The target is an SMI1/KNR4 family protein.

Target sequence: MNGDRIRVEQTLTAWHRIETWLGEYAPRSHRRLPPPASEEEIRAVERELDLVIPADVRAFYRLHNGTGPDADFEWPTWDGPLPIPEGAWDPEQDPSGYVLPDGGIGPLEKVTYWIDGPAGYGREEEPQQRYLAFVASDPDGFYGLFADCTPGAGYGGLGSYAEADVPTPGSWPSFAAYLTAVADALHDGRGVGTDTDVPGVLHRSLLWDDPRSPSQQDWEPFRG

Starting minibinder: RRRLEDYPPGQQEKIRKRRAFIAEVRELIAGLSEEEQKRIMKKAHKLFWRSPKRIPYFLARLR

Co-folded model of the target and the binder:
């Protein structure tokens, strides 16, 4: 009870620090933050996945239904090789919602049906396991972070998932702790922990990338 | 839960190419420490979506 209140306050404080940074340095990412999820949308995900969303994660969704743009939006039909000229960003891809080092927060209507579902089901072997894969590094949800909604000692922690791999709980004690670390790293212009990806700007959007080998020519690291 | 066949054909091919790339990375890094494998795999997942033309260079450095 008191722990939930503290984690919610920490999350909102950390997010405010991130959003303020977005308004100043990455206005496209700021402008495209979605409106809040409805209480009905939150309850529907909890019913569909048979889980209780942790209070800090829920508090974020009450501010924004993800970090936008929606990764499952009308993604263009794709035939043949990727049409990306050397050194150029695909104009059909929008980086503005990928504001976290591990990706973007997905809208609730999308997180229930990524291509392989919530972070690698182990529910046949562990029927109480409940993972909400709410952070994705890509539009198809192949890699990212999940909230551990499993009742017990690990409830509210974050873990990592990847397609065709066993999900790993215990990366972070809470979303609040994660977002606080992200806000600190963002303002310092550094990676979170030992991550070599640092904050930077691409097309007026926040994108965490490696300054030694950036994925896009126009990406520029932020200097704290 | 979406299945691969529920996607448009062009996106199905992109997903198949991504799966093949990730499987190759996993094979190439199997001899490295668990920590190094996780770090490289995270970069591989990001690379495919963000800058696929860099994939040959990325793979060459693993070989």
């Amino acid at each position: 009870m008191n722990g939930d209140r503290i984690r919610v306050e920490q999350t909102l404080t950390a997010w405010h620090r991130i959003e303020t940074w977005l308004g100043e340095y990455a206005p496209r990412s700021h402008r495209r933050l979605p409106p809040p999820a409805s209480e009905e949308e939150i309850r529907a995900v909890e019913r569909e996945l048979d889980l209780v969303i942790p209070a800090d994660v829920r508090a974020f969704y009450r501010l924004h239904n993800g970090t936008g743009p929606d990764a499952d939006f009308e993604w263009p039909t794709w035939d043949g090789p990727l049409p990306i000229p050397e050194g150029a960003w695909d104009p059909e891809q929008d980086p503005s919602g990928y504001v976290l080092p591990d990706g973007g927060i997905g809208p609730l209507e999308k997180v229930t049906y990524w291509i392989d579902g919530p972070a690698g089901y182990g529910r046949e072997e562990e029927p109480q396991q409940r993972y909400l894969a709410f952070v994705a590094s890509d539009p198809d949800g192949f890699y990212g972070l999940f909230a551990d909604c499993t009742p017990g000692a690990g409830y509210g922690g974050l873990g990592s998932y990847a397609e065709a791999d066993v999900p790993t709980p215990g990366s972070w004690p809470s979303f609040a702790a994660y977002l606080t670390a992200v806000a600190d790293a963002l303002h310092d212009g550094r990676g979170v922990g030992t991550d070599t990806d640092v904050p930077g700007v691409l097309h007026r959007s926040l994108l965490w990338d490696d300054p030694r080998s950036p994925s896009q020519q126009d990406w520029e690291p932020f200097r704290g | 839960r979406r299945r691969l066949e529920d996607y448009p054909p062009g996106q199905q091919e992109k997903i198949r190419k991504r799966r093949a790339f990730i499987a190759e990375v996993r094979e190439l890094i199997a001899g490295l420490s668990e920590e190094e494998q996780k770090r490289i795999m995270k970069k591989a997942h990001k690379l495919f979506w963000r800058s696929p033309k860099r994939i040959p260079y990325f793979l060459a450095r693993l070989r």

Every structure and every effect on binding described here is a computational prediction, not a measurement.

What does the binder mutation p.Arg19Phe do to binding?

Result: Predicted binding weakens sharply, so the starting design remains the parent, the one that new variants are built on. Arg19, in the binder's first helix, forms salt bridges with target Asp116 and Glu163. Phenylalanine has no charge to offer those acids, which may be why no reliable bound arrangement emerges.

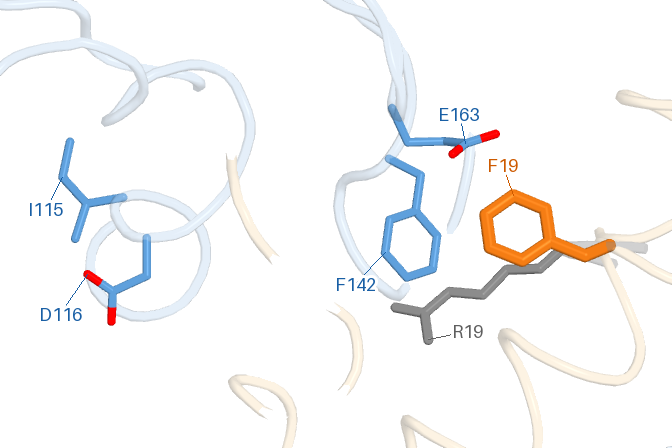
The site of p.Arg19Phe, with the old side chain gray, the new one orange, and target Asp116, Phe142 and Glu163 blue. Here and below, any dashes link polar atoms that lie close in one sampled model; the text goes by what most predictions agree on, which may be fewer bonds.

Would p.His45Tyr with p.Arg54Lys be expected to raise or lower binding relative to the parent?

Result: Raise it, most likely, and both mutations are kept. In the second helix, Tyr45 preserves histidine's contacts with target Phe142 and Tyr143, reaches Ala162 and hydrogen-bonds to the Glu163 backbone. In the third, Lys54 retains a hydrogen bond to the target's Pro214 backbone and adds contact with Ser215. The binder also shifts, and neither mutation can be credited alone.

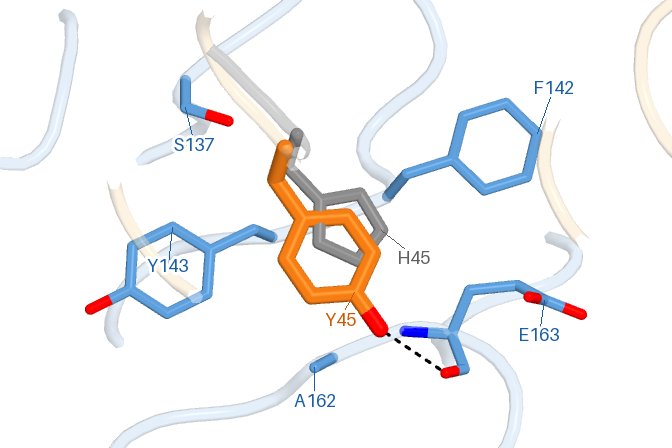
The p.His45Tyr mutation beside target Phe142, Tyr143, Ala162 and Glu163.

Does the design bind better with p.Arg18His?

Result: No, it is predicted to bind worse, and the parent stays. This first-helix position still touches target Phe142, but trades a salt bridge with Asp138 for a hydrogen bond to Glu163. As the binder moves, its Tyr45 loses the bond to the target backbone, which may contribute to the decline.

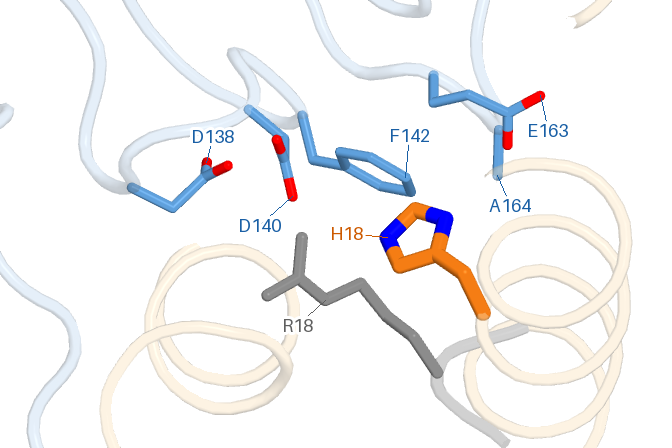
The p.Arg18His mutation with target Asp138, Phe142 and Glu163.

Does p.Arg18Ile, at the same position, damage binding?

Result: It doesn't; modelled binding improves, and this variant becomes the parent. Ile18 also gives up the salt bridge while resting against target Phe142, so that charge pair appears dispensable. The binder resettles, bringing its Phe48 onto the same ring. A nonpolar side chain plausibly suits this aromatic neighbour better than arginine or histidine does.

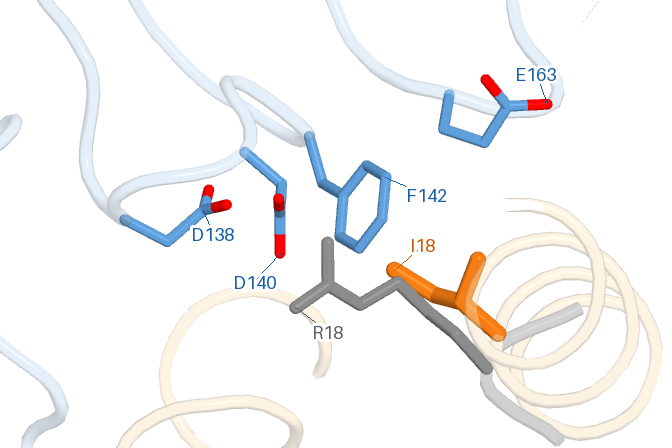
The p.Arg18Ile mutation with target Asp138, Asp140 and Phe142.

Does p.Trp49Val strengthen the binder's hold?

Result: Yes, the predicted hold is stronger, and valine is carried forward. Tryptophan, in the second helix, lies against target Tyr98, Asp138 and Pro139. Valine keeps the Asp138 contact and meets target Trp75, Phe142 and Tyr143 as the binder repositions. The smaller side chain may let the helix sit more comfortably among these rings.

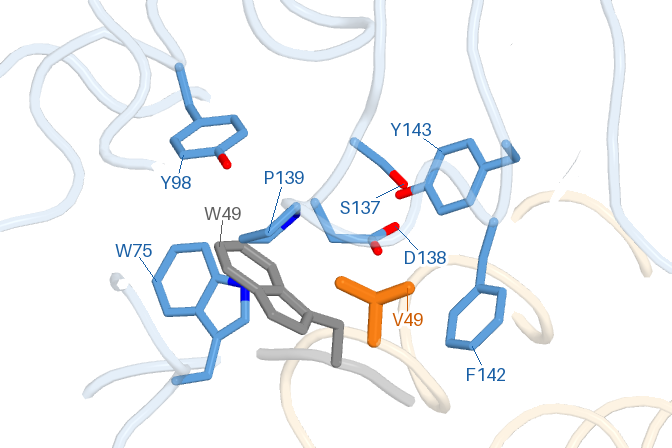
The p.Trp49Val site among target Trp75, Tyr98, Asp138, Phe142 and Tyr143.

Should we worry about what p.Leu4Arg and p.Tyr7Phe do to binding?

Result: No, together they leave computed binding about the same, and neither is kept. In the binder's opening loop, Leu4 has no consistent partner, whereas Arg4 touches target Gly117 and pairs with Glu163. Binder residue 7 goes from grazing target Gly117 to leaning on Tyr113. These new contacts bring no evident benefit.

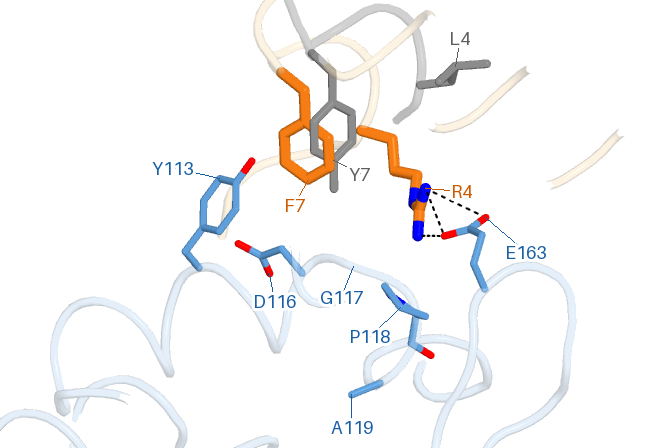
The p.Leu4Arg and p.Tyr7Phe mutations near target Tyr113, Gly117 and Glu163.

What happens to binding with p.Lys14Ile and p.Arg19Met?

Result: It is predicted to fall steeply, so the parent stands. These first-helix mutations remove salt bridges from Lys14 to target Glu74 and Asp140, and from Arg19 to target Glu163. In the shifted complex, isoleucine meets target Trp75 and Trp78, and methionine meets Ala164. Nonpolar contact seems a poor substitute for the charge pairs, though each mutation's share is unknown.

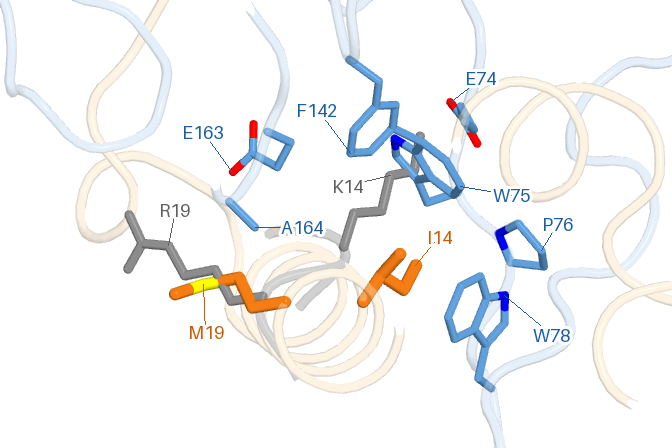
The p.Lys14Ile and p.Arg19Met mutations with target Glu74, Trp75, Trp78, Glu163 and Ala164.

Compared with the parent, should p.Tyr45Gln plus p.Arg50Lys raise or lower binding?

Result: Lower it greatly, according to the prediction, and both are dropped. Binder Tyr45 lies against target Tyr143, Ala162 and Glu163. Further along the second helix, Arg50 touches target Trp75, Leu207 and Ser215, bonds to the Trp208 backbone and pairs with Asp209. The variant cannot be placed on the target with confidence. Losing the ring, arginine's broad hydrogen-bonding group, or both could be responsible.

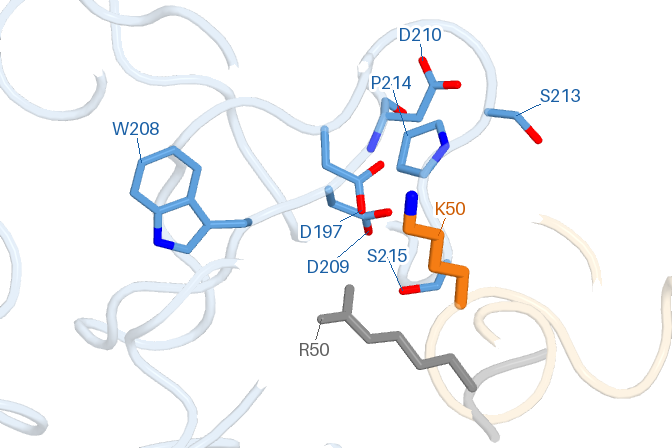
The p.Arg50Lys mutation, with the variant laid onto the parent's pose, near target Trp208, Asp209 and Ser215.

Is binding any better with p.Arg1Met?

Result: No, it is predicted to be about the same, and Arg1 stays. At the tip of the opening loop, arginine only brushes target Asp116 and Gly120, while methionine settles against Tyr121 and Ala164. Chain ends are often mobile, which could make such contacts worth little.

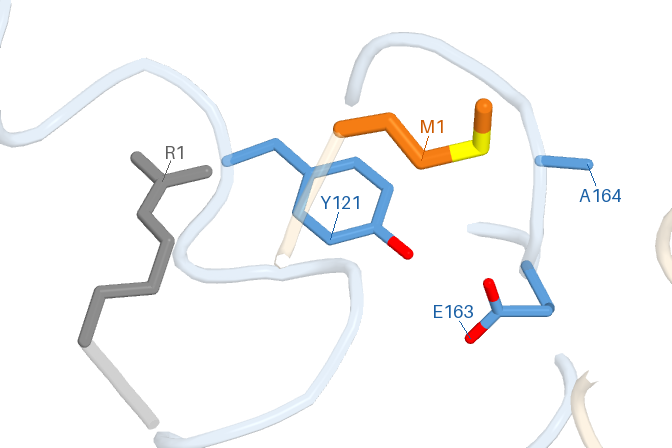
The p.Arg1Met mutation, with the old binder laid onto the new pose, near target Tyr121, Glu163 and Ala164.

Do p.Tyr7Phe and p.Val49Leu together harm binding?

Result: They do; modelled binding suffers, and the parent is retained. Binder Phe7 rests on target Gly117 and Pro118, where tyrosine only skims Gly117. Leu49 keeps target Asp138 and Phe142 but exchanges Trp75 and Tyr143 for Ser137, and binder Phe48 comes away from target Phe142. Since p.Tyr7Phe also appears in an earlier neutral pair, the larger leucine is the likelier cause, although it is not tested alone.

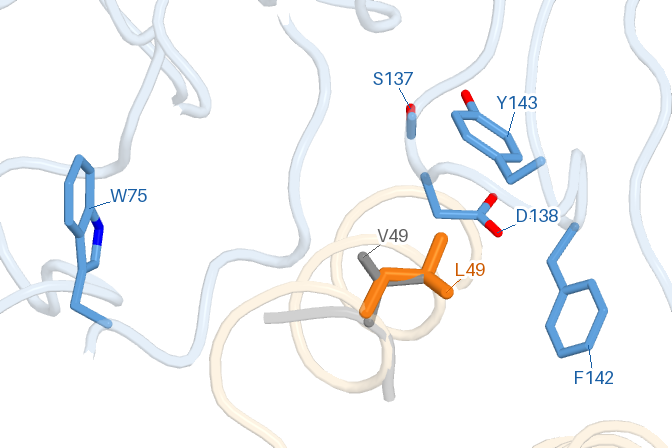
The p.Val49Leu mutation among target Trp75, Ser137, Asp138, Phe142 and Tyr143.

Does p.Lys46Phe tighten the binder's grip?

Result: Yes, predicted binding strengthens, making this the new parent. Lys46, in the second helix, forms salt bridges with target Asp197 and Asp209. Phenylalanine instead nestles against target Asp102, Ser137 and Tyr143, while binder Lys42 and Lys43 gain hydrogen bonds. The ring's fit apparently outweighs the lost charge pairs, including one between binder Arg50 and target Asp209.

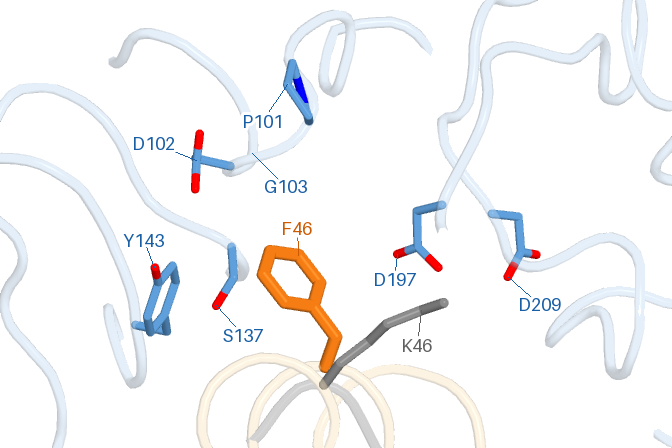
The p.Lys46Phe mutation with target Asp102, Ser137, Tyr143, Asp197 and Asp209.

Is p.Val49Lys any cause for concern?

Result: Yes, binding is predicted to worsen greatly, so valine stays. Lysine leaves valine's partners, target Asp138 and Phe142, for Tyr98 and Ser137. The binder shifts, and its Arg50, Ser51 and Lys54 all lose contacts. A long, charged side chain seems ill suited here, even with an acid nearby.

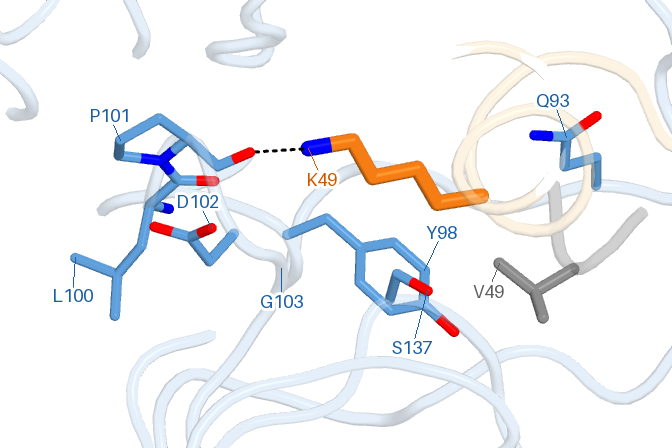
The p.Val49Lys mutation, with the old binder laid onto the new pose, near target Tyr98 and Ser137.

What do p.Lys14Arg and p.Pro52Ile do to binding?

Result: They weaken computed binding substantially, and neither is kept. Arg14 retains lysine's salt bridge to target Asp140, but loses the one to Asp72 and touches Phe73 instead of Phe142. In the third helix, Pro52 hardly reaches target Glu74, whereas isoleucine engages Pro76 and Gln93. Removing proline's backbone constraint might explain the binder's shift, but the two effects cannot be separated.

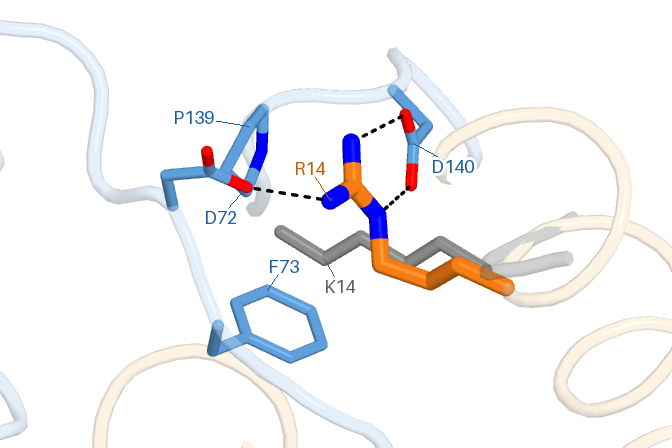
The p.Lys14Arg mutation, with the old binder laid onto the new pose, near target Asp72, Phe73 and Asp140.

Would p.Arg39Met be expected to raise or lower binding?

Result: Neither; predicted binding is roughly unchanged, and the parent stays. This second-helix arginine only grazes target Thr194, and methionine is similarly distant from Thr194 and Thr196. The position is probably too peripheral for the swap to matter.

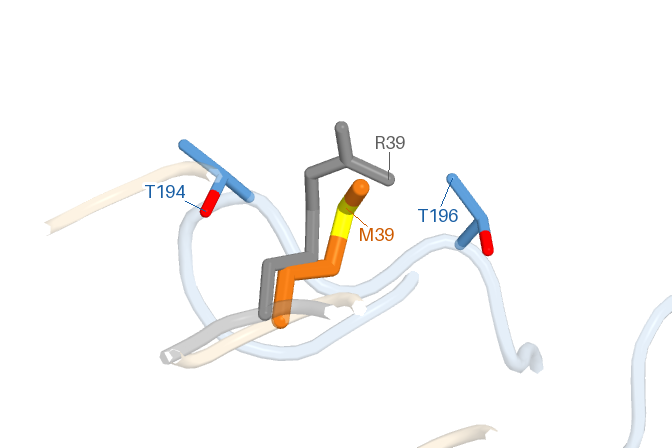
The p.Arg39Met mutation beside target Thr194 and Thr196.

Does the design bind better with p.Val49Tyr?

Result: No, it is predicted to bind far worse, and valine is retained. Tyrosine keeps target Asp138 and Phe142, adds Pro139 and hydrogen-bonds to Asp140. Elsewhere, however, binder Ile18 and Tyr45 lose their packing against target Glu163. Making room for the bulky ring may cost more than its local contacts return.

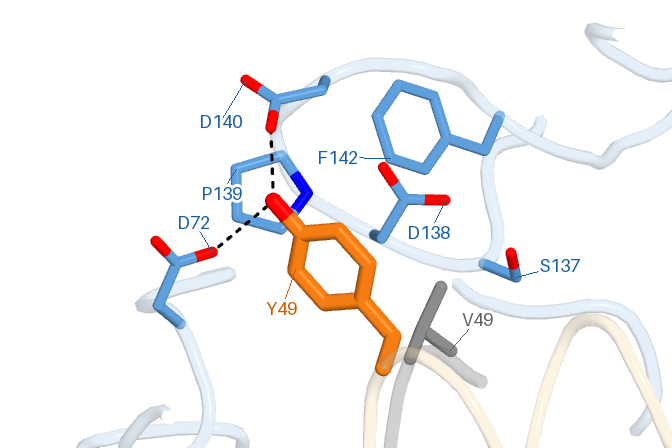
The p.Val49Tyr mutation with target Asp138, Pro139, Asp140 and Phe142.

Does p.Tyr45Arg damage binding?

Result: It does; predicted binding suffers badly, and tyrosine stays. The mutation removes the ring that lies against target Tyr143, Ala162 and Glu163, and no dependable bound structure emerges. As a lone mutation, it suggests that tyrosine's shape and its bond to the target backbone matter more here than a positive charge.

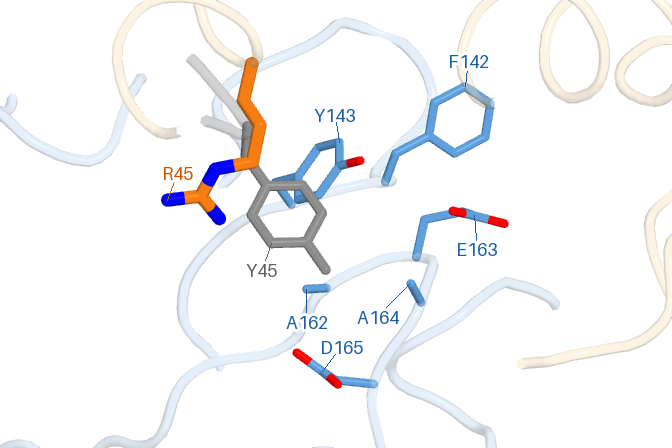
The p.Tyr45Arg site with target Tyr143, Ala162 and Glu163.

The best design overall carries p.Arg18Ile, p.His45Tyr, p.Lys46Phe, p.Trp49Val and p.Arg54Lys. It is predicted to bind far better than the starting design, with a confidently modelled interface.

Final sequence: RRRLEDYPPGQQEKIRKIRAFIAEVRELIAGLSEEEQKRIMKKAYFLFVRSPKKIPYFLARLR

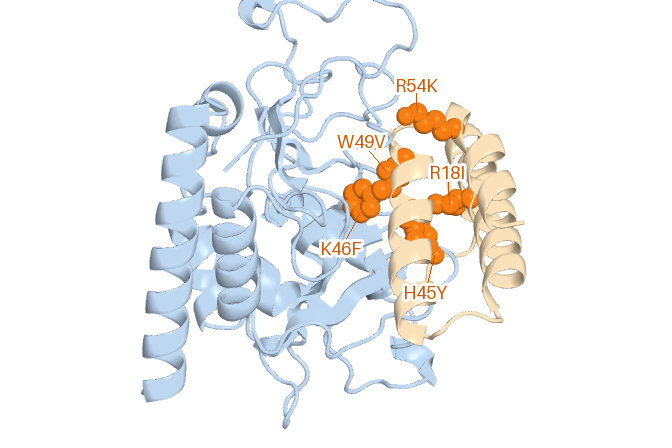
The final complex, with the target pale blue, the binder pale orange and the side chains that differ from the start as orange spheres.

The predictions favor a nonpolar and aromatic binder core over target Phe142, Tyr143 and their neighbours: isoleucine at 18, tyrosine at 45, phenylalanine at 46 and a compact valine at 49, with Phe48 alongside. Around that core they favor positive side chains facing the target's acids, most clearly binder Arg19 at target Glu163. Binder Lys14, Arg26, Lys42 and Lys43 also form salt bridges, and Arg50, Ser51 and Lys54 bond to the target backbone, though none of these is tested alone.

On the binder, the predictions argue against removing the charge at 19, replacing the ring at 45, or putting a larger or charged side chain at 49. The mutations tried at 1, 4 and 39 offer little, and an added contact is worth judging alongside whatever it displaces elsewhere.